Pairing with a strand and covering a greasy, charged surface: a minibinder against a HAD hydrolase family protein

The target in this talk is a HAD hydrolase family protein from Bacteroidota, and the site on it poses a mixed chemical problem. One part is a strand, running through Val69, Lys70, Leu71, Ser72 and Ile73, whose backbone can hydrogen-bond with a partner. Beside it lie greasy and aromatic residues, among them Leu64, Leu74, Phe85, Tyr86 and Met106. Scattered around those are charges: Lys70, Lys75, Lys80, Arg92 and Lys110 are positive, Glu88 and Glu126 negative. A binder has to cover the greasy parts without leaving charges unmatched. Structures and outcomes alike were computed, and nothing here was measured.

Target sequence: MAIDIIFNPLEQYHIEHVLFDFNGTLAIDGELIPGVEELLKSLSQQVSLHVITADTFKMAAEQLAKVPVKLSILKTGQEKQQKLFYLENLGRDKCIAIGNGSNDAMMLAKAPISIAVIQSEGASQEALQAAKIICPTIHDAIALCLKPKRIVATLRK

The binder is a 91-residue minibinder. In the starting model, a loop from Gly6 to Phe9 paired with the target's backbone from Ala65 to Leu71. Helix 1 crossed Tyr86, Phe85 and Glu88, while helices 3 and 4 added contacts at the edge. Each trial below was compared with the parent sequence, meaning the best design so far.

Starting binder sequence: QEEGEGEVFSDEENMKIYIRGMIKFLKRNRKAIIKKLKMSSEEFDKEMEELEKGVEEDPEKALEDIFALLDKIEDLEEYDELYDEESEEDQ

Structure prediction before any mutation:
């Protein structure tokens, strides 16, 4: 299961994983944004999905129960570093990272393809500076993954 | 959990994931870290070997040792693959 993103013969990525933050990215106020469950199910047919959260709402597992995602709940403290190390464990060059917050910034900066989303919880300036692509919604971000030629068109130099 | 359902990692599995990621990060930045912390190559390699054993034998201690190391390495955002090439230029 993979998505191939090919910029040119010397720059290609074989994406096996998509990493998401939960709050502010997949969810608003701890509840999954309408339409996201179906999009995640579609995306899971092509890549492994990972949700990495320091979430204090304690609802991520319930909200994602019907989607084949791997959910990691962060330990308190050094959340930026934990997200980065999760990315490293999977192999950076095999990942797309998607988030909105300052805790996402290291992960967004180090993934070869990364997307910041600006929704009702906002996006931090640090996340916007770190990401390679900015989308107005998570729906648009997942659509980029499902139609990777859009990623190539946006990022080619 | 059944196929096609969500999976929540246990505390132990999460800890191992982060330790493995940290080790990969440290190894990626070997030259820069050795220079920053004034370690010998042998000291670095031994520390990585001990961390790798800790994934299986004592992950809590391994994680504690990694956090101690991170306190010494100030800005993780500046560490990536480019530092390996720049250490040749520092000569």
């Amino acid at each position: 299961m993979a998505i191939d993103i090919i910029f040119n013969p010397l720059e290609q990525y074989h994406i096996e994983h998509v990493l998401f933050d939960f709050n502010g990215t997949l969810a608003i106020d701890g509840e999954l944004i309408p339409g996201v469950e179906e999009l995640l199910k579609s995306l899971s047919q092509q890549v492994s999905l990972h949700v990495i959260t320091a979430d204090t709402f304690k609802m991520a597992a319930e909200q994602l129960a019907k989607v084949p995602v791997k959910l990691s709940i962060l330990k308190t403290g050094q959340e930026k570093q934990q997200k980065l190390f999760y990315l490293e464990n999977l192999g950076r060059d095999k990942c797309i990272a998607i988030g909105n917050g300052s805790n996402d910034a290291m992960m967004l900066a180090k993934a070869p393809i990364s997307i910041a989303v600006i929704q009702s919880e906002g996006a931090s300036q640090e996340a916007l500076q770190a990401a390679k692509i900015i989308c107005p919604t998570i729906h648009d971000a997942i659509a980029l993954c499902l139609k990777p030629k859009r990623i190539v068109a946006t990022l080619r130099k | 959990q059944e196929e096609g359902e969500g999976e929540v990692f246990s505390d132990e599995e999460n800890m191992k994931i982060y330790i493995r990621g940290m080790i990969k990060f440290l190894k990626r930045n070997r030259k820069a870290i050795i220079k920053k912390l004034k370690m010998s190559s042998e000291e670095f390699d031994k520390e990585m070997e001990e961390l790798e054993k800790g994934v299986e034998e004592d992950p809590e201690k391994a994680l504690e040792d990694i956090f101690a190391l991170l306190d010494k390495i100030e800005d993780l955002e500046e560490y990536d693959e480019l530092y390996d090439e720049e250490s040749e230029e520092d000569q």

Trial 1 was R28Q, in helix 1. After this mutation, the binder likely bound far more loosely, so the parent sequence stayed as it was. Arg28 had formed a salt bridge with the target's Glu88 and lain against Arg92, despite the like charge there. The model found no placement of the variant it could trust, so its contacts are unknown. A plausible reason is that glutamine, being neutral, cannot replace the salt bridge.

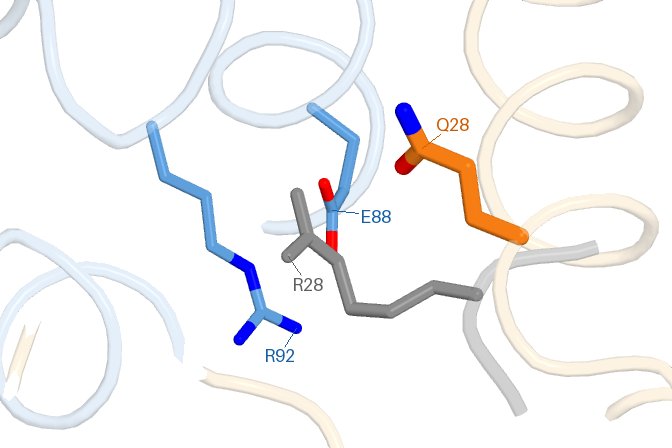
R28Q laid onto the parent's pose, with the old side chain in gray, the new one in orange, and the target's Glu88 and Arg92 in blue. These views use one predicted model apiece and draw its polar contacts as dashes; the text follows the consensus of the predictions, so the two can differ.

Trial 2 was R28H, at the same helix 1 position. With R28H in the sequence, affinity was predicted to be much lower, and the parent sequence was kept. Arginine's salt bridge with Glu88 was gone from the model, and His28 only grazed the target's Arg92. Histidine is shorter than arginine and mostly uncharged at neutral pH, which probably makes it a poor partner for Glu88.

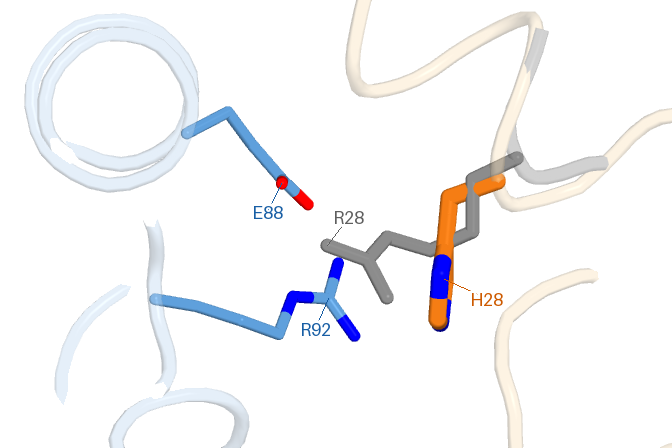
R28H, drawn with the target's Glu88 and Arg92.

Trial 3 was M22Y, in the middle of helix 1. In silico, M22Y should greatly lower affinity for the target, so methionine stayed. Met22 had rested against the target's Phe85. No reliable pose emerged for the tyrosine variant. Perhaps the larger, more rigid ring does not fit where a flexible methionine did.

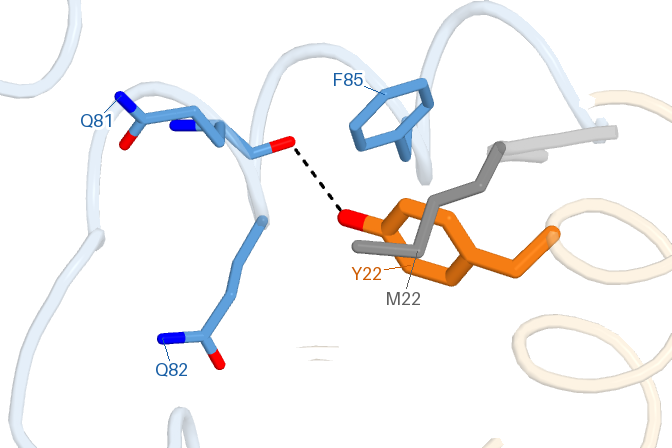
M22Y, drawn with the target's Gln81, Gln82 and Phe85.

Trial 4 was F67W, in helix 3. Binding-wise, the F67W variant was predicted to be severely impaired, and the parent sequence again went forward. Phe67 had sat against the target's Gln78, at the edge of the interface. The variant's placement was too uncertain to read contacts from. Tryptophan is bulkier than phenylalanine, and the extra size may have been hard to accommodate.

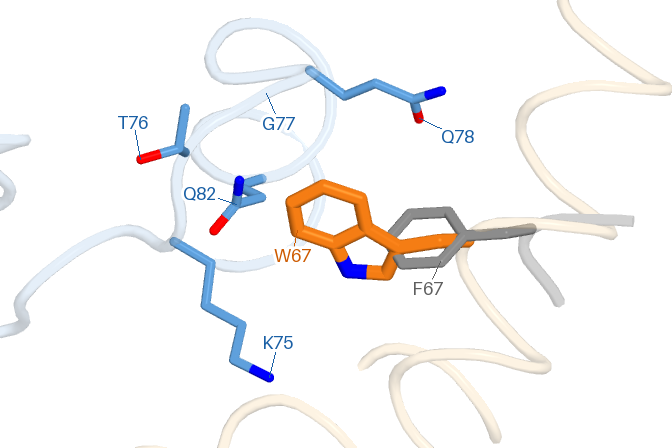
F67W, drawn with the target's Lys75, Thr76, Gly77, Gln78 and Gln82.

Trial 5 paired two mutations, E5I/I17L, the first in the N-terminal loop and the second in helix 1. After E5I/I17L, the binder likely bound far more loosely, and neither mutation was kept. Glu5 had made only slight contact with the target's Ala65, Val67 and Pro68, whereas Ile17 had packed against Tyr86 and Asn89. The model could not place the double variant with confidence, and the trial cannot say which mutation did the harm.

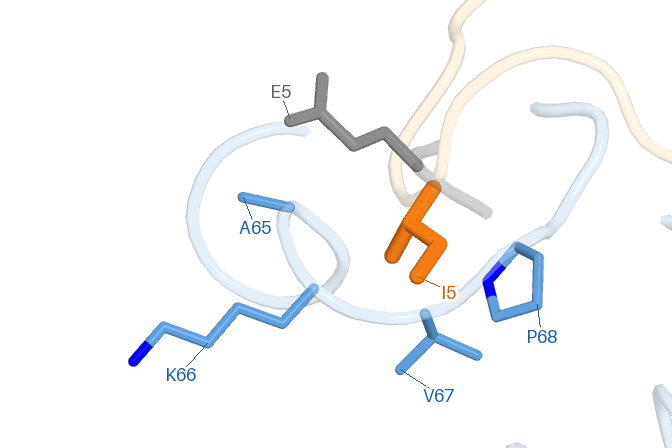
E5I, from the E5I/I17L variant, drawn with the target's Ala65, Lys66, Val67 and Pro68.

Trial 6 was V8M/D11Y, a loop mutation with one at the start of helix 1. With both in the sequence, affinity was predicted to be lower, and the parent sequence was retained. Met8 still covered the target's Leu71, as Val8 had. Asp11 had no lasting contact in the parent model, and Tyr11 made only a faint one with Lys75. Away from both sites, the binder's Leu76 lost its packing on the target's Met106. That loss may have contributed, but the two mutations were never separated.

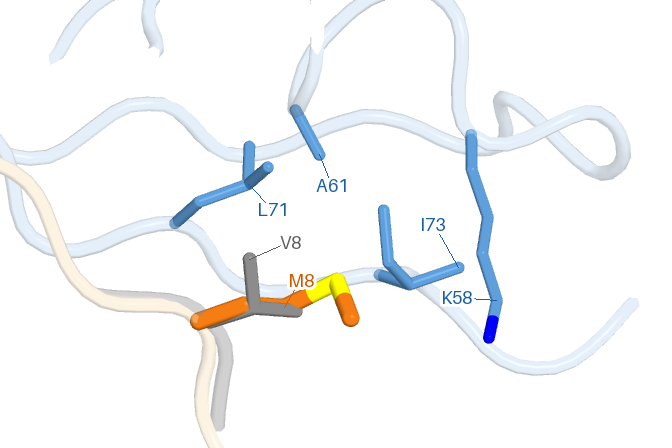
V8M, from the V8M/D11Y variant, drawn with the target's Lys58, Ala61, Leu71 and Ile73.

Trial 7 was E7I, in the pairing loop. In silico, E7I should greatly lower affinity for the target, so Glu7 remained. The backbone of Glu7 had hydrogen-bonded with the backbones of the target's Val69 and Leu71. The isoleucine variant gave no dependable pose, so whether that pairing survived is unknown. The loss of a polar side chain is one possible cause.

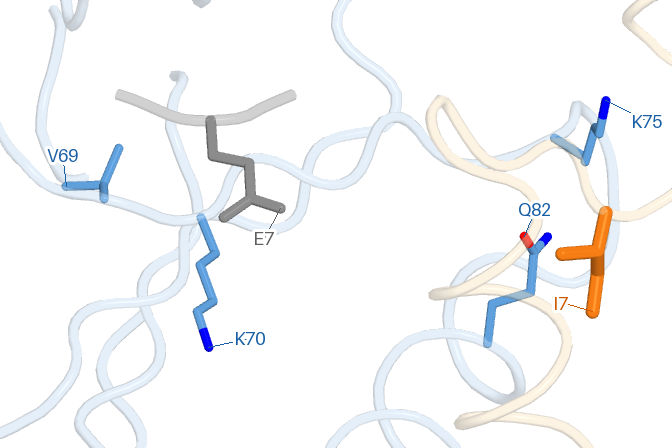
E7I laid onto the parent's pose, drawn with the target's Val69, Lys70, Lys75 and Gln82.

Trial 8 was E7L/E77K, joining the loop position to one in helix 4. Binding-wise, this double variant was predicted to be severely impaired, and the parent sequence carried on. Glu77 had packed on the target's Met106 and had its backbone hydrogen-bonded to Lys110, with Glu126 as a nearby like charge. No trustworthy pose was obtained for the variant. Leucine removes the polar group at position 7, and lysine reverses the charge at 77; either or both could matter.

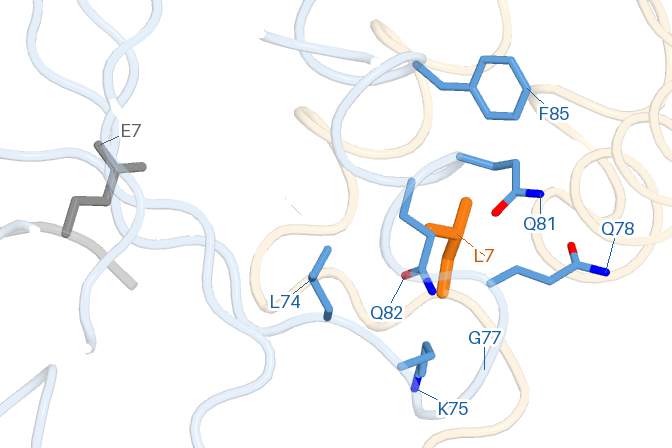
E7L, from the E7L/E77K variant, laid onto the parent's pose with the target's Leu74, Lys75, Gly77, Gln78, Gln81, Gln82 and Phe85.

Trial 9 was R20H, in helix 1. After R20H, the binder likely bound about as before, and the mutation was not carried forward. Arg20 had only brushed the target's Asn89, and His20 did the same, which fits a position with little at stake. The model also lost the packing of Leu70 on Phe85 and of Leu76 on Met106, and the contacts do not explain why this cost nothing.

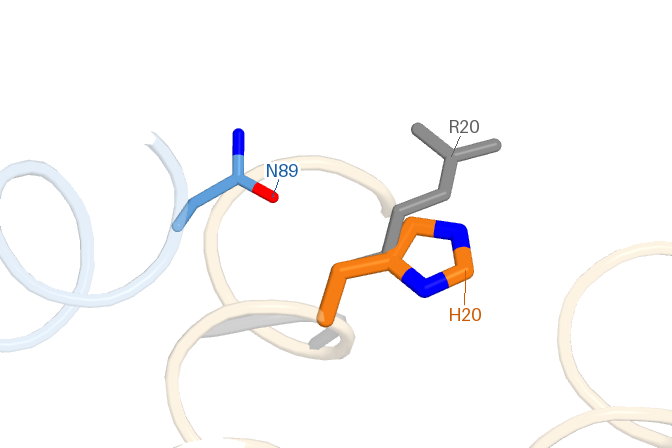
R20H, drawn with the target's Asn89.

Trial 10 was Y18F/F67L, in helices 1 and 3. With this pair in the sequence, affinity was predicted to be higher, and both mutations entered the parent sequence. Tyr18 had hydrogen-bonded to the target's Ser72 and packed on Leu74, Gln82 and Tyr86. Phe18 gave up the hydrogen bond but kept all of that packing. Leu67 no longer held the contact with Gln78, and Leu76 lost Met106. The greasier ring may suit its surroundings, but the trial does not show how the gain divides between the two mutations.

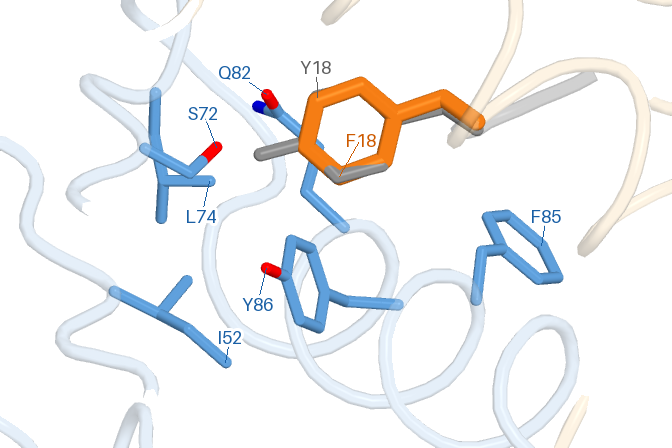
Y18F, from the Y18F/F67L variant, drawn with the target's Ile52, Ser72, Leu74, Gln82, Phe85 and Tyr86.

Trial 11 was G6V, in the pairing loop. In silico, G6V should raise affinity for the target, and it joined Y18F/F67L in the parent sequence. Gly6, with no side chain to offer, had made only light contact with the target's Val67, Pro68 and Val69 in the parent model. Val6 packed on Leu64, Ala65, Val69 and Leu71, with its backbone hydrogen-bonded to those of Ala65 and Val67. The likely reason is simple: a greasy side chain now covered a greasy patch.

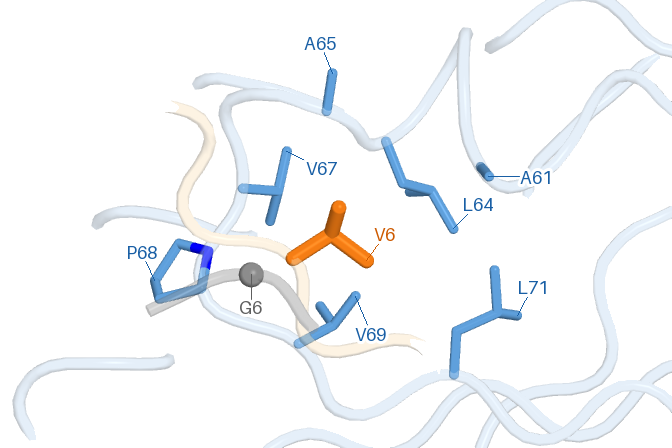
G6V, drawn with the target's Ala61, Leu64, Ala65, Val67, Pro68, Val69 and Leu71.

Trial 12 was V8M/F9P, two neighbors in the loop. Binding-wise, the V8M/F9P variant was predicted to be severely impaired, and the parent sequence stood. Phe9 had packed on the target's Lys70, Ser72 and Tyr86 and paired with Leu71 through its backbone. The variant yielded no pose worth interpreting. Proline has neither the aromatic ring nor a backbone N-H, so F9P is a reasonable suspect, though V8M was changed alongside it.

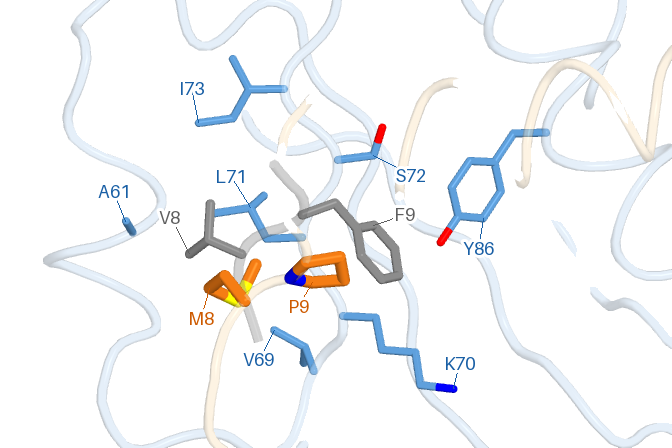
V8M/F9P laid onto the parent's pose, drawn with the target's Ala61, Val69, Lys70, Leu71, Ser72, Ile73 and Tyr86.

Trial 13 was E7Q, again in the loop. After E7Q, the binder likely bound about as before, and Glu7 was kept. Gln7 held the same backbone hydrogen bonds with the target's Val69 and Leu71 and the same packing on Lys70. Glutamine is close to glutamate in size and still polar, so the negative charge itself seems to matter little here.

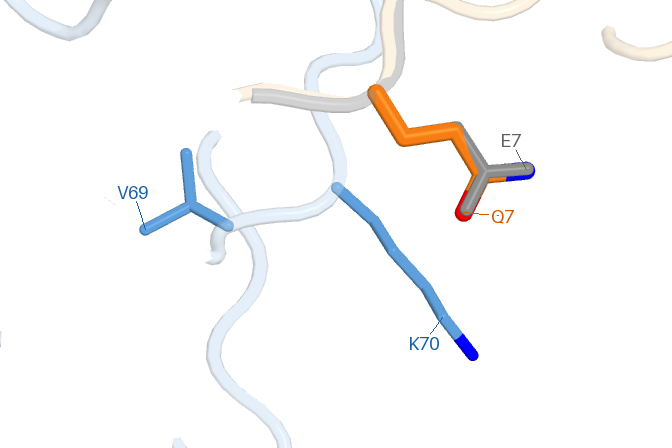
E7Q, drawn with the target's Val69 and Lys70.

Trial 14 was F9K/I17K, one mutation in the loop and one in helix 1. With both lysines in the sequence, affinity was predicted to be much lower, and neither was adopted. Phe9 had covered Lys70, Ser72 and Tyr86 on the target, and Ile17 had covered Tyr86 and Asn89. The modelled pose was too doubtful to show new contacts. Swapping two greasy side chains for charged ones probably suits this surface badly, but the shares are unknown.

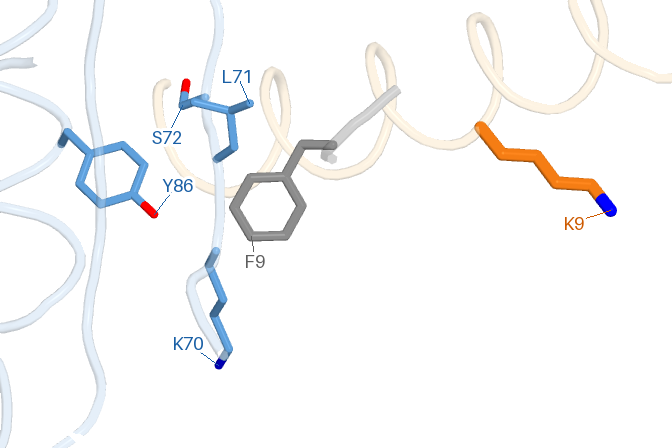
F9K, from the F9K/I17K variant, laid onto the parent's pose with the target's Lys70, Leu71, Ser72 and Tyr86.

Trial 15 was I17T, in helix 1. In silico, I17T should greatly lower affinity for the target, so Ile17 stayed. This time the position was changed alone. Ile17 had packed on the target's Tyr86 and Asn89, and the threonine variant had no confidently modelled position. Threonine is smaller and more polar than isoleucine, so it likely covers Tyr86 less well.

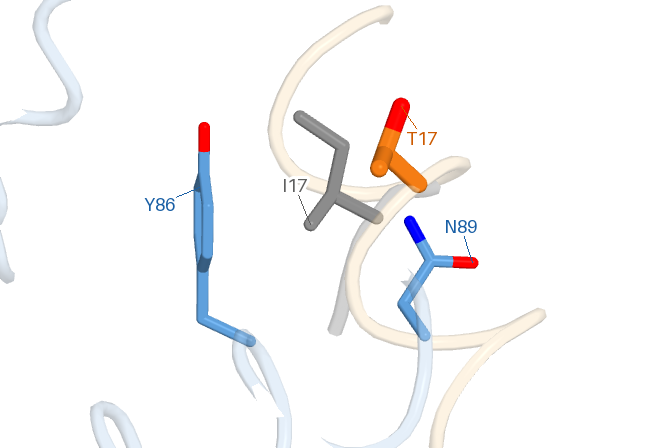
I17T laid onto the parent's pose, drawn with the target's Tyr86 and Asn89.

Trial 16 was E3P, near the start of the N-terminal loop. Binding-wise, the E3P variant was predicted to be unchanged, and the parent sequence kept its glutamate. Neither Glu3 nor Pro3 had a lasting contact with the target, which is probably why the swap made no difference.

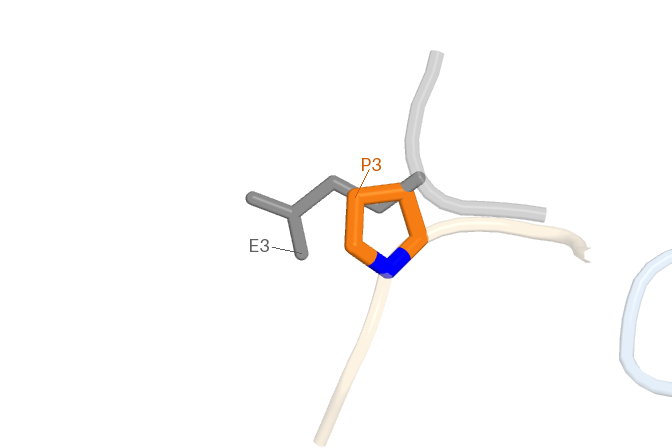
E3P, with no target residue close enough to be drawn.

Trial 17 was E7Y/L67F, in the loop and helix 3. After E7Y/L67F, the binder likely bound far more loosely, and the parent sequence was left alone. Glu7 had its backbone pairing and its packing on Lys70, while Leu67 had no steady contact to lose. The variant could not be placed reliably. Tyrosine is much larger than glutamate and may crowd the loop, but the return to phenylalanine at 67 cannot be ruled out as a cause.

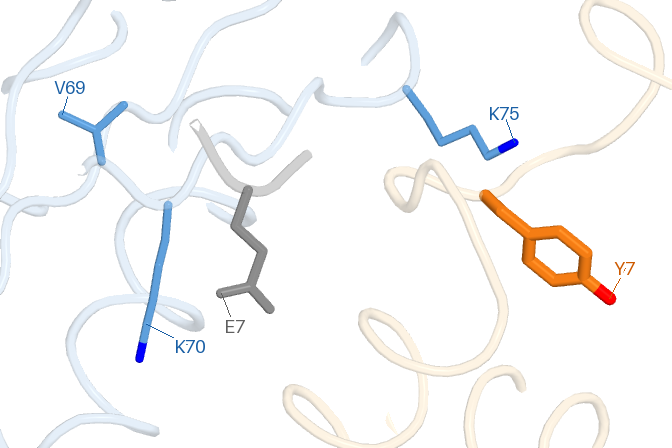
E7Y, from the E7Y/L67F variant, laid onto the parent's pose with the target's Val69, Lys70 and Lys75.

The best design overall was therefore the starting binder with Y18F, F67L and G6V, predicted to bind far more tightly than the start.

Final binder sequence: QEEGEVEVFSDEENMKIFIRGMIKFLKRNRKAIIKKLKMSSEEFDKEMEELEKGVEEDPEKALEDILALLDKIEDLEEYDELYDEESEEDQ

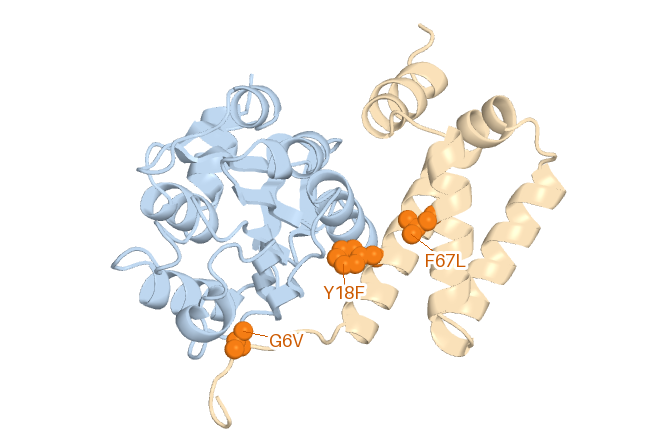
The whole final complex, with the target in pale blue, the binder in pale orange, and the side chains that differ from the start as orange spheres.

What does this target want from a binder? The predictions favor a loop that pairs with the backbone from Ala65 to Leu71, and a greasy side chain at position 6 to cover Leu64, Ala65, Val69 and Leu71. At position 7 they favor a polar side chain: glutamate and glutamine did equally well, while isoleucine alone did badly, as did leucine and tyrosine in company. Position 9 seems to want its aromatic ring, although proline and lysine there were each tested with a partner.

Along helix 1, isoleucine at 17 looks important against Tyr86. Threonine alone was predicted to be very damaging, and leucine and lysine fared no better in pairs. Position 18 accepts phenylalanine, which keeps the packing on Leu74, Gln82 and Tyr86, though its benefit was never separated from that of F67L. Methionine at 22 was favored over tyrosine beside Phe85, and arginine at 28 over both glutamine and histidine, in keeping with its salt bridge to Glu88.

The things to avoid, on these predictions, are neutral replacements at 28, greasy ones at 7, small polar ones at 17, and tryptophan at 67. Positions 3 and 20 appear tolerant, so changes there offer little. In the final model, acidic side chains also meet the target's positive charges: Asp11 with Lys75, Glu77 with Lys80, and Asp80 with Arg92. Those pairings look sensible, but no trial tested any of them on its own.